The starting design was a nanobody of 113 residues, directed at an NPCBM/NEW2 domain-containing protein from Kribbella, and it had no reliably modelled way of sitting on that target. Structures and binding effects alike were evaluated in silico, not measured.

The target sequence, which may be one domain of the protein, was: MTLSKIFKYPDTWRDGRYDIADRKQVPGVGGLILGCGDLDPAILELRLANNFSKLKLEFGQSNSSESSDQTLAVRIDANGQYRDQKSVKLNQIAAFEIPVQKVNALKISVYLKETPDCGGFGSAEAVLTNMVLS

The starting nanobody sequence was: QVQLQESGGGLVQPGGSLRLSCAASGTAVSDLYLGWYRQAPGKERELVASITISGRTLYAESVEGRFTISRDNVKNTLYLQMNSLKPEDTAMYYCRDLWNKSWGQGTQVTVSS

Backbone model:
Amino acid sequence: MTLSKIFKYPDTWRDGRYDIADRKQVPGVGGLILGCGDLDPAILELRLANNFSKLKLEFGQSNSSESSDQTLAVRIDANGQYRDQKSVKLNQIAAFEIPVQKVNALKISVYLKETPDCGGFGSAEAVLTNMVLS
Amino acid sequence: QVQLQESGGGLVQPGGSLRLSCAASGTAVSDLYLGWYRQAPGKERELVASITISGRTLYAESVEGRFTISRDNVKNTLYLQMNSLKPEDTAMYYCRDLWNKSWGQGTQVTVSS
């Protein structure tokens, strides 16, 4: 089972190589996050079909983000139930390790914290990288 | 690289309507992640509306229900239909390729009696 068959992300996100924090050209998937807060999060999905026991991933902001003062939130729900949430500012990397035994579907929600209006001039580019299922 | 050129701005009374156009060249609008931004005097630019490659739209709360973003693949043009215009909609309006961060030159919209 390949990752491309179980991992879906929005059409505004692209596979690529990204500079995050002090890391250069890391492979990952990135997308532009506009400031609508949690009213319109970017949604990434994994269809795990109870085939895995652990998910690892890392999350950061691309160094090409236009704003340096934005905080991204990453929330993980498994089978519709909250599991974890972390925030990351520019130059930070958040790491997740989530038990996924008996998990059929996992949802990753990405948004800008406390930005209730949709976007200003600045925005943040979220990057998910180093995703491992075991 | 995509080139973007806005048109359709002007002077209009409160309650009126305008349609802005953003002609694209170099790439099909159906392959772009596009948006309209505006900048009022003394303020930062703000997002007004966006449309994804698949056609999903997003609107700023201040314009939802009054403005409509759309595109025409034959004319290779992005549109912003603005209805029920208010004085607070007065701004320079820009179209933008959101992924590649390139801008048009802007078109002025002025809403006053």
């Amino acid at each position: 089972m390949t990752l491309s068959k179980i991992f879906k992300y929005p059409d505004t996100w692209r596979d690529g190589r990204y500079d995050i924090a002090d890391r250069k050209q890391v492979p990952g998937v990135g997308g532009l996050i506009l400031g609508c807060g949690d009213l319109d999060p970017a949604i990434l999905e994994l269809r795990l079909a109870n085939n895995f026991s652990k998910l690892k991933l890392e999350f950061g902001q691309s160094n090409s983000s236009e704003s340096s003062d934005q905080t991204l939130a990453v929330r993980i729900d498994a089978n519709g139930q909250y599991r974890d949430q972390k925030s990351v500012k520019l130059n930070q990397i958040a790491a997740f390790e989530i038990p996924v035994q008996k998990v059929n579907a996992l949802k990753i929600s990405v948004y800008l914290k406390e930005t209730p209006d949709c976007g200003g001039f600045g925005s943040a580019e979220a990057v998910l990288t180093n995703m491992v299922l075991s | 690289q995509v080139q973007l050129q806005e048109s359709g701005g002007g002077l209009v009374q409160p309650g009126g309507s305008l349609r802005l156009s953003c002609a694209a060249s170099g790439t099909a609008v159906s392959d772009l992640y596009l948006g309209w931004y505006r900048q009022a005097p003394g303020k930062e630019r703000e997002l007004v509306a966006s449309i994804t490659i698949s056609g999903r739209t997003l609107y700023a709360e201040s314009v939802e229900g009054r403005f409509t973003i759309s595109r025409d693949n034959v004319k290779n043009t992005l549109y912003l239909q603005m209805n029920s215009l208010k004085p607070e909609d007065t701004a320079m309006y820009y179209c933008r390729d959101l992924w590649n961060k390139s801008w048009g030159q802007g078109t002025q919209v002025t809403v006053s009696s």

Residues are numbered sequentially along each chain, not by an antibody convention. Each mutant carried a single mutation in the binder and was compared with the working design, meaning the best design up to that point.

Changing L to I at position 98, in CDR3, was predicted to be detrimental to binding relative to the starting design. Isoleucine is as hydrophobic as leucine but branches closer to the backbone, which alters its shape and limits its movement. Neither design could be placed on the target with confidence, however, so no contact could account for the decline. L98 was kept.

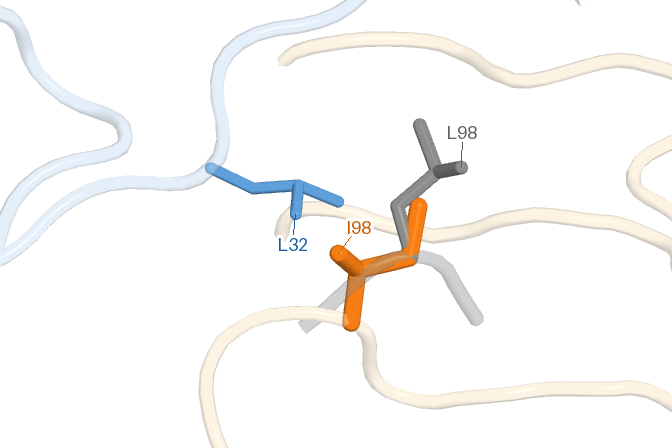
L to I at binder position 98 near target L32, with the old side chain in gray, the new one in orange and target residues in blue. Each close-up shows one of several predicted models, with close polar atoms joined by dashes; some don't hold up in repeat predictions, and the text doesn't count them.

Replacing L with N at position 58, in CDR2, amounted to a predicted loss for binding. The mutation exchanged a hydrophobic side chain for a polar amide of similar size. The binder's placement was again uncertain before and after, leaving the result without a structural explanation, and the starting sequence remained the working design.

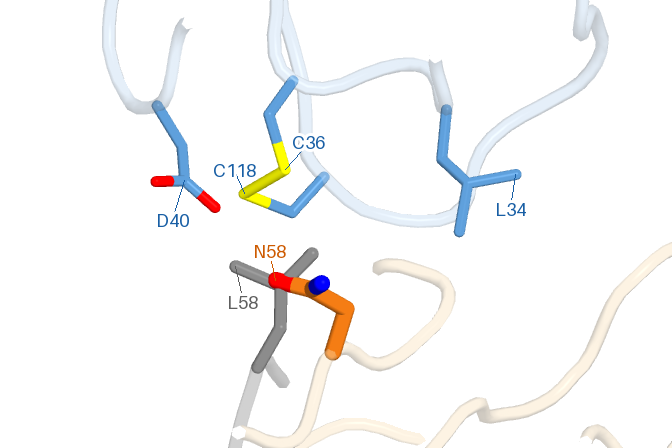
L to N at binder position 58, with target L34, C36, D40 and C118.

The computed effect of S to L at position 50, also in CDR2, was to strengthen the interaction with the target. The binder now took up a credible pose, in which L50 lay against L39 in a target loop. Leucine offers a nonpolar surface that the short, polar serine lacks, and the meeting of the leucines plausibly helped to seat the binder. This mutant became the working design.

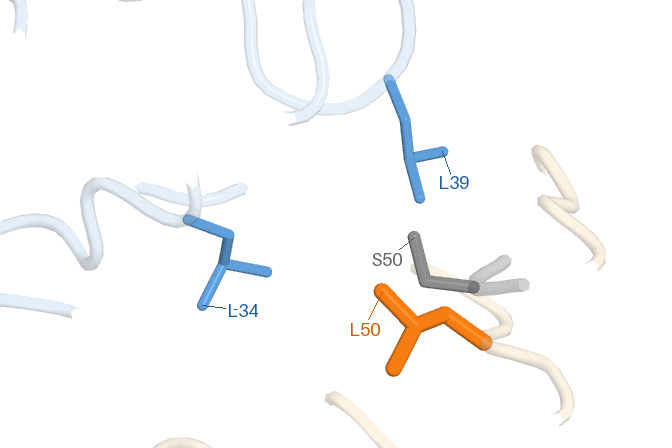
S to L at binder position 50, with target L34 and L39.

With R to I at position 56, in CDR2, predicted engagement with the target faded sharply. R56 had formed a salt bridge with target D11 and a hydrogen bond to the backbone of target D38, linking separate loops. Isoleucine can supply neither the charge nor the hydrogen bond, and the mutant had no dependable pose. The arginine appeared to be an anchor, and it was retained.

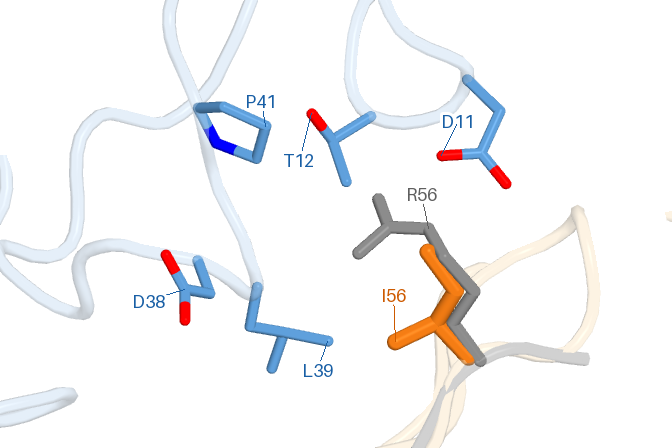
R to I at binder position 56, overlaid on the earlier design's pose, with target D11, T12, D38, L39 and P41.

For R to Y at position 96, in CDR3, the computed verdict was much worse binding. R96 had been paired in a salt bridge with E66, in another target loop. Tyrosine can donate a hydrogen bond, but it is uncharged and its rigid ring cannot follow the path of an arginine. The binder's position became uncertain, probably because the charge pairing was gone, and R96 stayed.

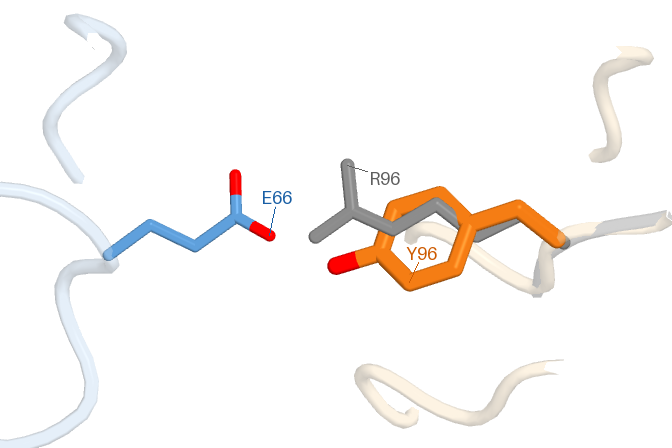
R to Y at binder position 96, overlaid on the earlier design's pose, with target E66.

Substituting R with F at position 56 was expected to be highly detrimental to binding, relative to the working design. Like isoleucine, phenylalanine could not reproduce the bonds to target D11 and the D38 backbone, and no convincing pose remained. That an aliphatic and an aromatic replacement fared alike suggested that this acidic part of the target called for charge and hydrogen bonding, for which bulk was no substitute. R56 was again kept.

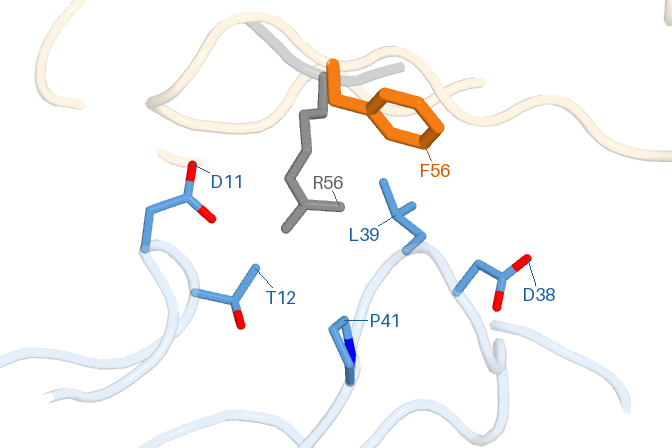
R to F at binder position 56, overlaid on the earlier design's pose, with target D11, T12, D38, L39 and P41.

The change from L to H at position 98 came out as a large loss for predicted binding. In the working design, L98 only grazed target L32 and L34, yet with histidine the complex could no longer be modelled reliably. Such light contact hardly explained so large an effect, although a polar ring may be poorly accommodated beside these leucines. Since the hydrophobic isoleucine had also done worse, on the starting sequence, shape may have mattered as well as polarity. Leucine was retained.

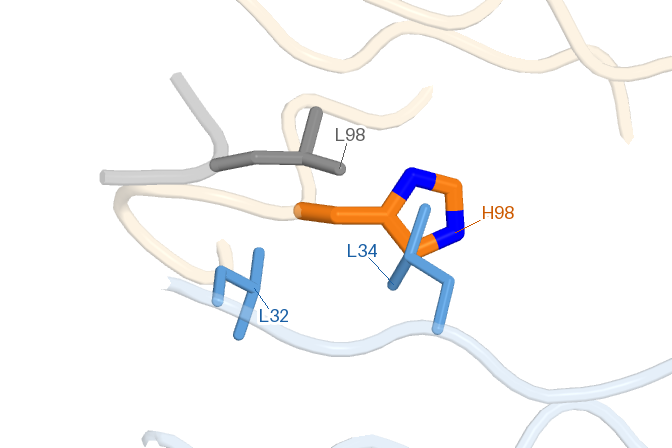
L to H at binder position 98, with target L32 and L34.

Mutating W to R at position 99, in CDR3, greatly weakened the modelled interaction. W99 had rested against target T12, W13 and R14, where a loop runs into a strand. Arginine lacks the broad indole face and would bring a positive charge close to target R14. Either could explain why the mutant had no well-defined placement, and the working design kept its tryptophan.

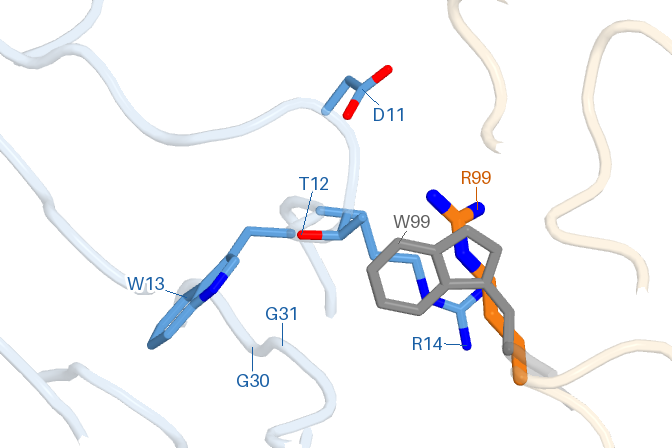
W to R at binder position 99, overlaid on the earlier design's pose, with target residues including T12, W13 and R14.

With S to G at position 54, in CDR2, engagement with the target was predicted to intensify. S54 had hydrogen-bonded to target D11 through both its side chain and its backbone, and G54 preserved only the backbone bond. The contacts therefore did not explain the gain. Glycine can adopt backbone angles that are strained for other residues, and it may have let the loop sit more comfortably against D11. The mutation was carried forward alongside L50.

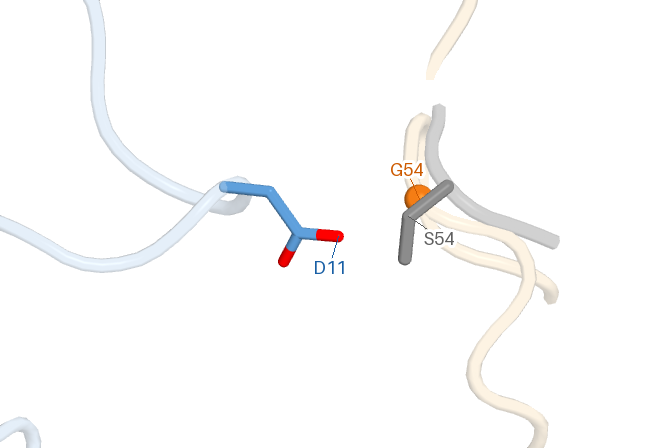
S to G at binder position 54, with target D11.

For Y to F at position 33, in CDR1, the prediction was better binding. Y33 had lain against target T12 and L32, and F33 maintained those contacts while also reaching target L34. The residues differ only by a hydroxyl, for which no hydrogen bond to the target had been seen. Removing it probably let the ring settle into the hydrophobic patch without burying an unpaired polar group. F33 joined the working design.

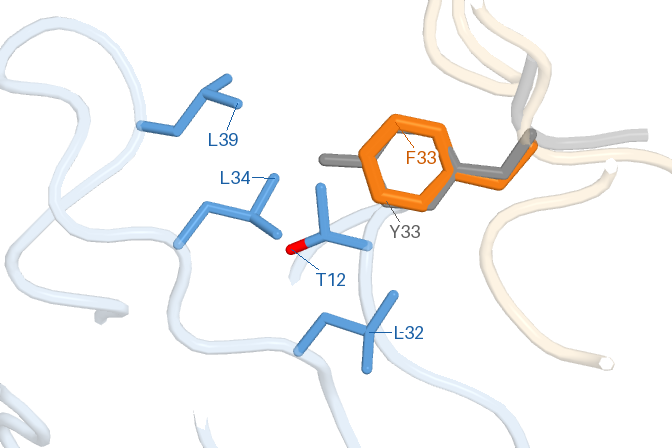
Y to F at binder position 33, with target T12, L32, L34 and L39.

Exchanging L for T at position 50 was predicted to be strongly detrimental to binding, compared with the working design. Whereas L50 had pressed against target L39, T50 made only glancing contact with target L34 and L39. Elsewhere, binder W99 gained contacts with target W13, G30 and G31, but these evidently did not compensate. Threonine, like the original serine, was presumably too short and polar to fill the space, and L50 remained.

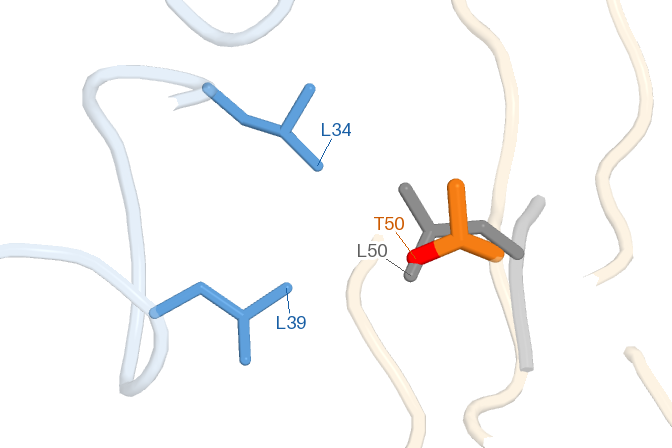
L to T at binder position 50, with target L34 and L39.

The mutation from L to R at position 50 represented a large computed loss for binding. The leucine had supplied nonpolar contact with target L39, and with arginine in its place the binder could not be positioned with any certainty. Arginine has ample length but carries a charge into hydrophobic surroundings. Taken with serine and threonine, it suggested that the position needed both sufficient size and nonpolar character. The working design was unchanged.

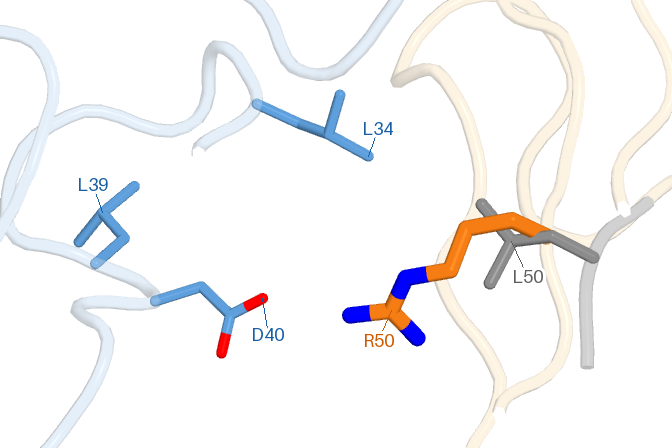
L to R at binder position 50, with target L34, L39 and D40.

In the model, I to P at position 53, in CDR2, strengthened the interaction with the target. I53 had scarcely reached target D11, whereas P53 sat closely against it. Proline also restricts the backbone, and proline followed by glycine is a common motif in tight turns. The gain may thus have come from closer contact, from a loop better shaped for D11, or from both. P53 was adopted, though it had been tested only with G54 present.

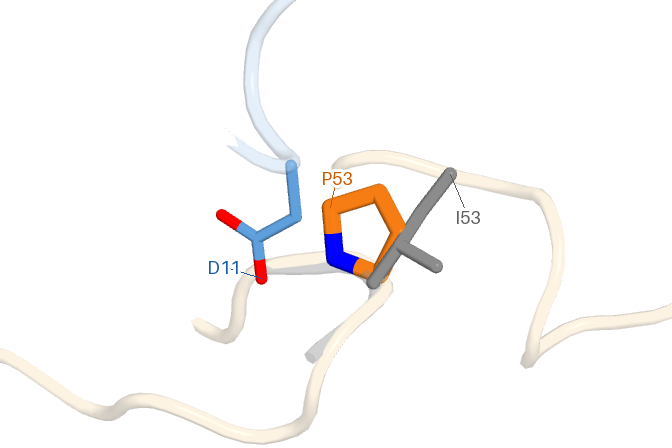
I to P at binder position 53, with target D11.

When L to N at position 58 was made in this working design, predicted engagement with the target remained about steady. L58 had contacted target C36, D38 and L39, and N58 retained only the contact with C36. The lost contacts apparently contributed little here. The same mutation had been unfavorable in the starting sequence, which indicated that its effect depended on the rest of the binder. With no clear gain, L58 was kept.

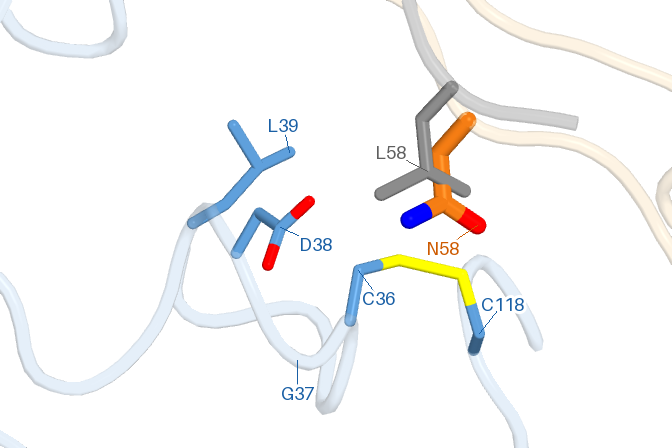
L to N at binder position 58, with target C36, G37, D38, L39 and C118.

For K to Q at position 101, in CDR3, the computed verdict was no appreciable difference. Both residues hydrogen-bonded to the backbone of target S64 and lay against target E66. K101 had formed no salt bridge with that glutamate, so its charge was probably dispensable, and a neutral polar side chain could do the same work. The mutation was not carried forward.

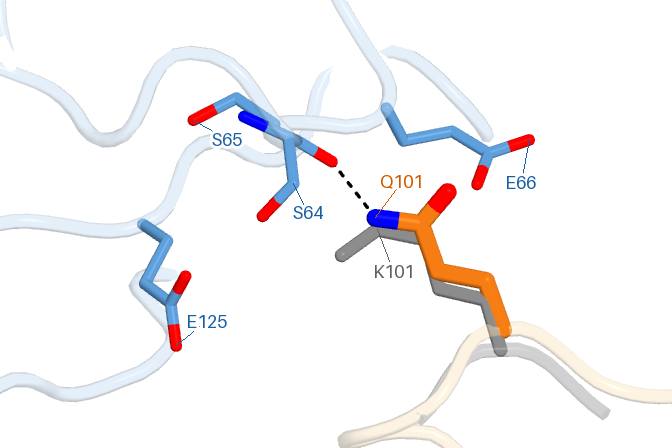
K to Q at binder position 101, with target S64, S65, E66 and E125.

The best design overall combined Y to F at position 33, S to L at position 50, I to P at position 53 and S to G at position 54. It was predicted to bind far better than the starting design, and its interface was modelled with confidence.

Its sequence was: QVQLQESGGGLVQPGGSLRLSCAASGTAVSDLFLGWYRQAPGKERELVALITPGGRTLYAESVEGRFTISRDNVKNTLYLQMNSLKPEDTAMYYCRDLWNKSWGQGTQVTVSS

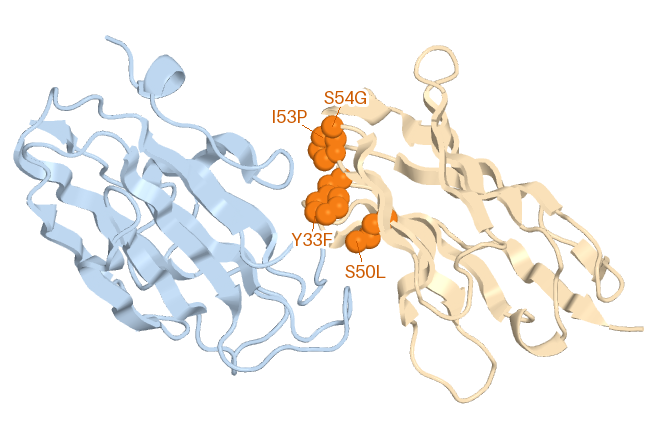
The whole final complex, with the target in pale blue, the binder in pale orange and the side chains that differ from the start as orange spheres.

The final site consisted mostly of target loops, and the predictions favored a binder that combined hydrophobic contact with specific charge pairs. The target's leucines were best met by nonpolar residues: phenylalanine at binder position 33 against L32 and L34, and leucine at 98 against L34. Leucine was also the best residue tried at position 50, where it first lay against target L39, although it was not among the final contacts. Tryptophan was favored at 99, where it covered target T12, R14 and L32 and hydrogen-bonded to the T12 backbone.

The acidic residues of the target favored arginine, at binder position 56 for D11 and at 96 for E66. Target D11 was also held by hydrogen bonds from binder T52 and the G54 backbone, with proline preferred between them at 53. Binder N100 hydrogen-bonded to target R14, while framework residues Y37, R45, L47 and W103 met the target loop bearing C118, G119 and F121. These residues and T52 were never varied, so their importance was untested.

Late in the series, binder position 58 tolerated asparagine and position 101 tolerated glutamine. The predictions weighed most heavily against uncharged replacements for the arginines at 56 and 96, a small polar or charged residue at 50, histidine at 98, and arginine in place of the tryptophan at 99.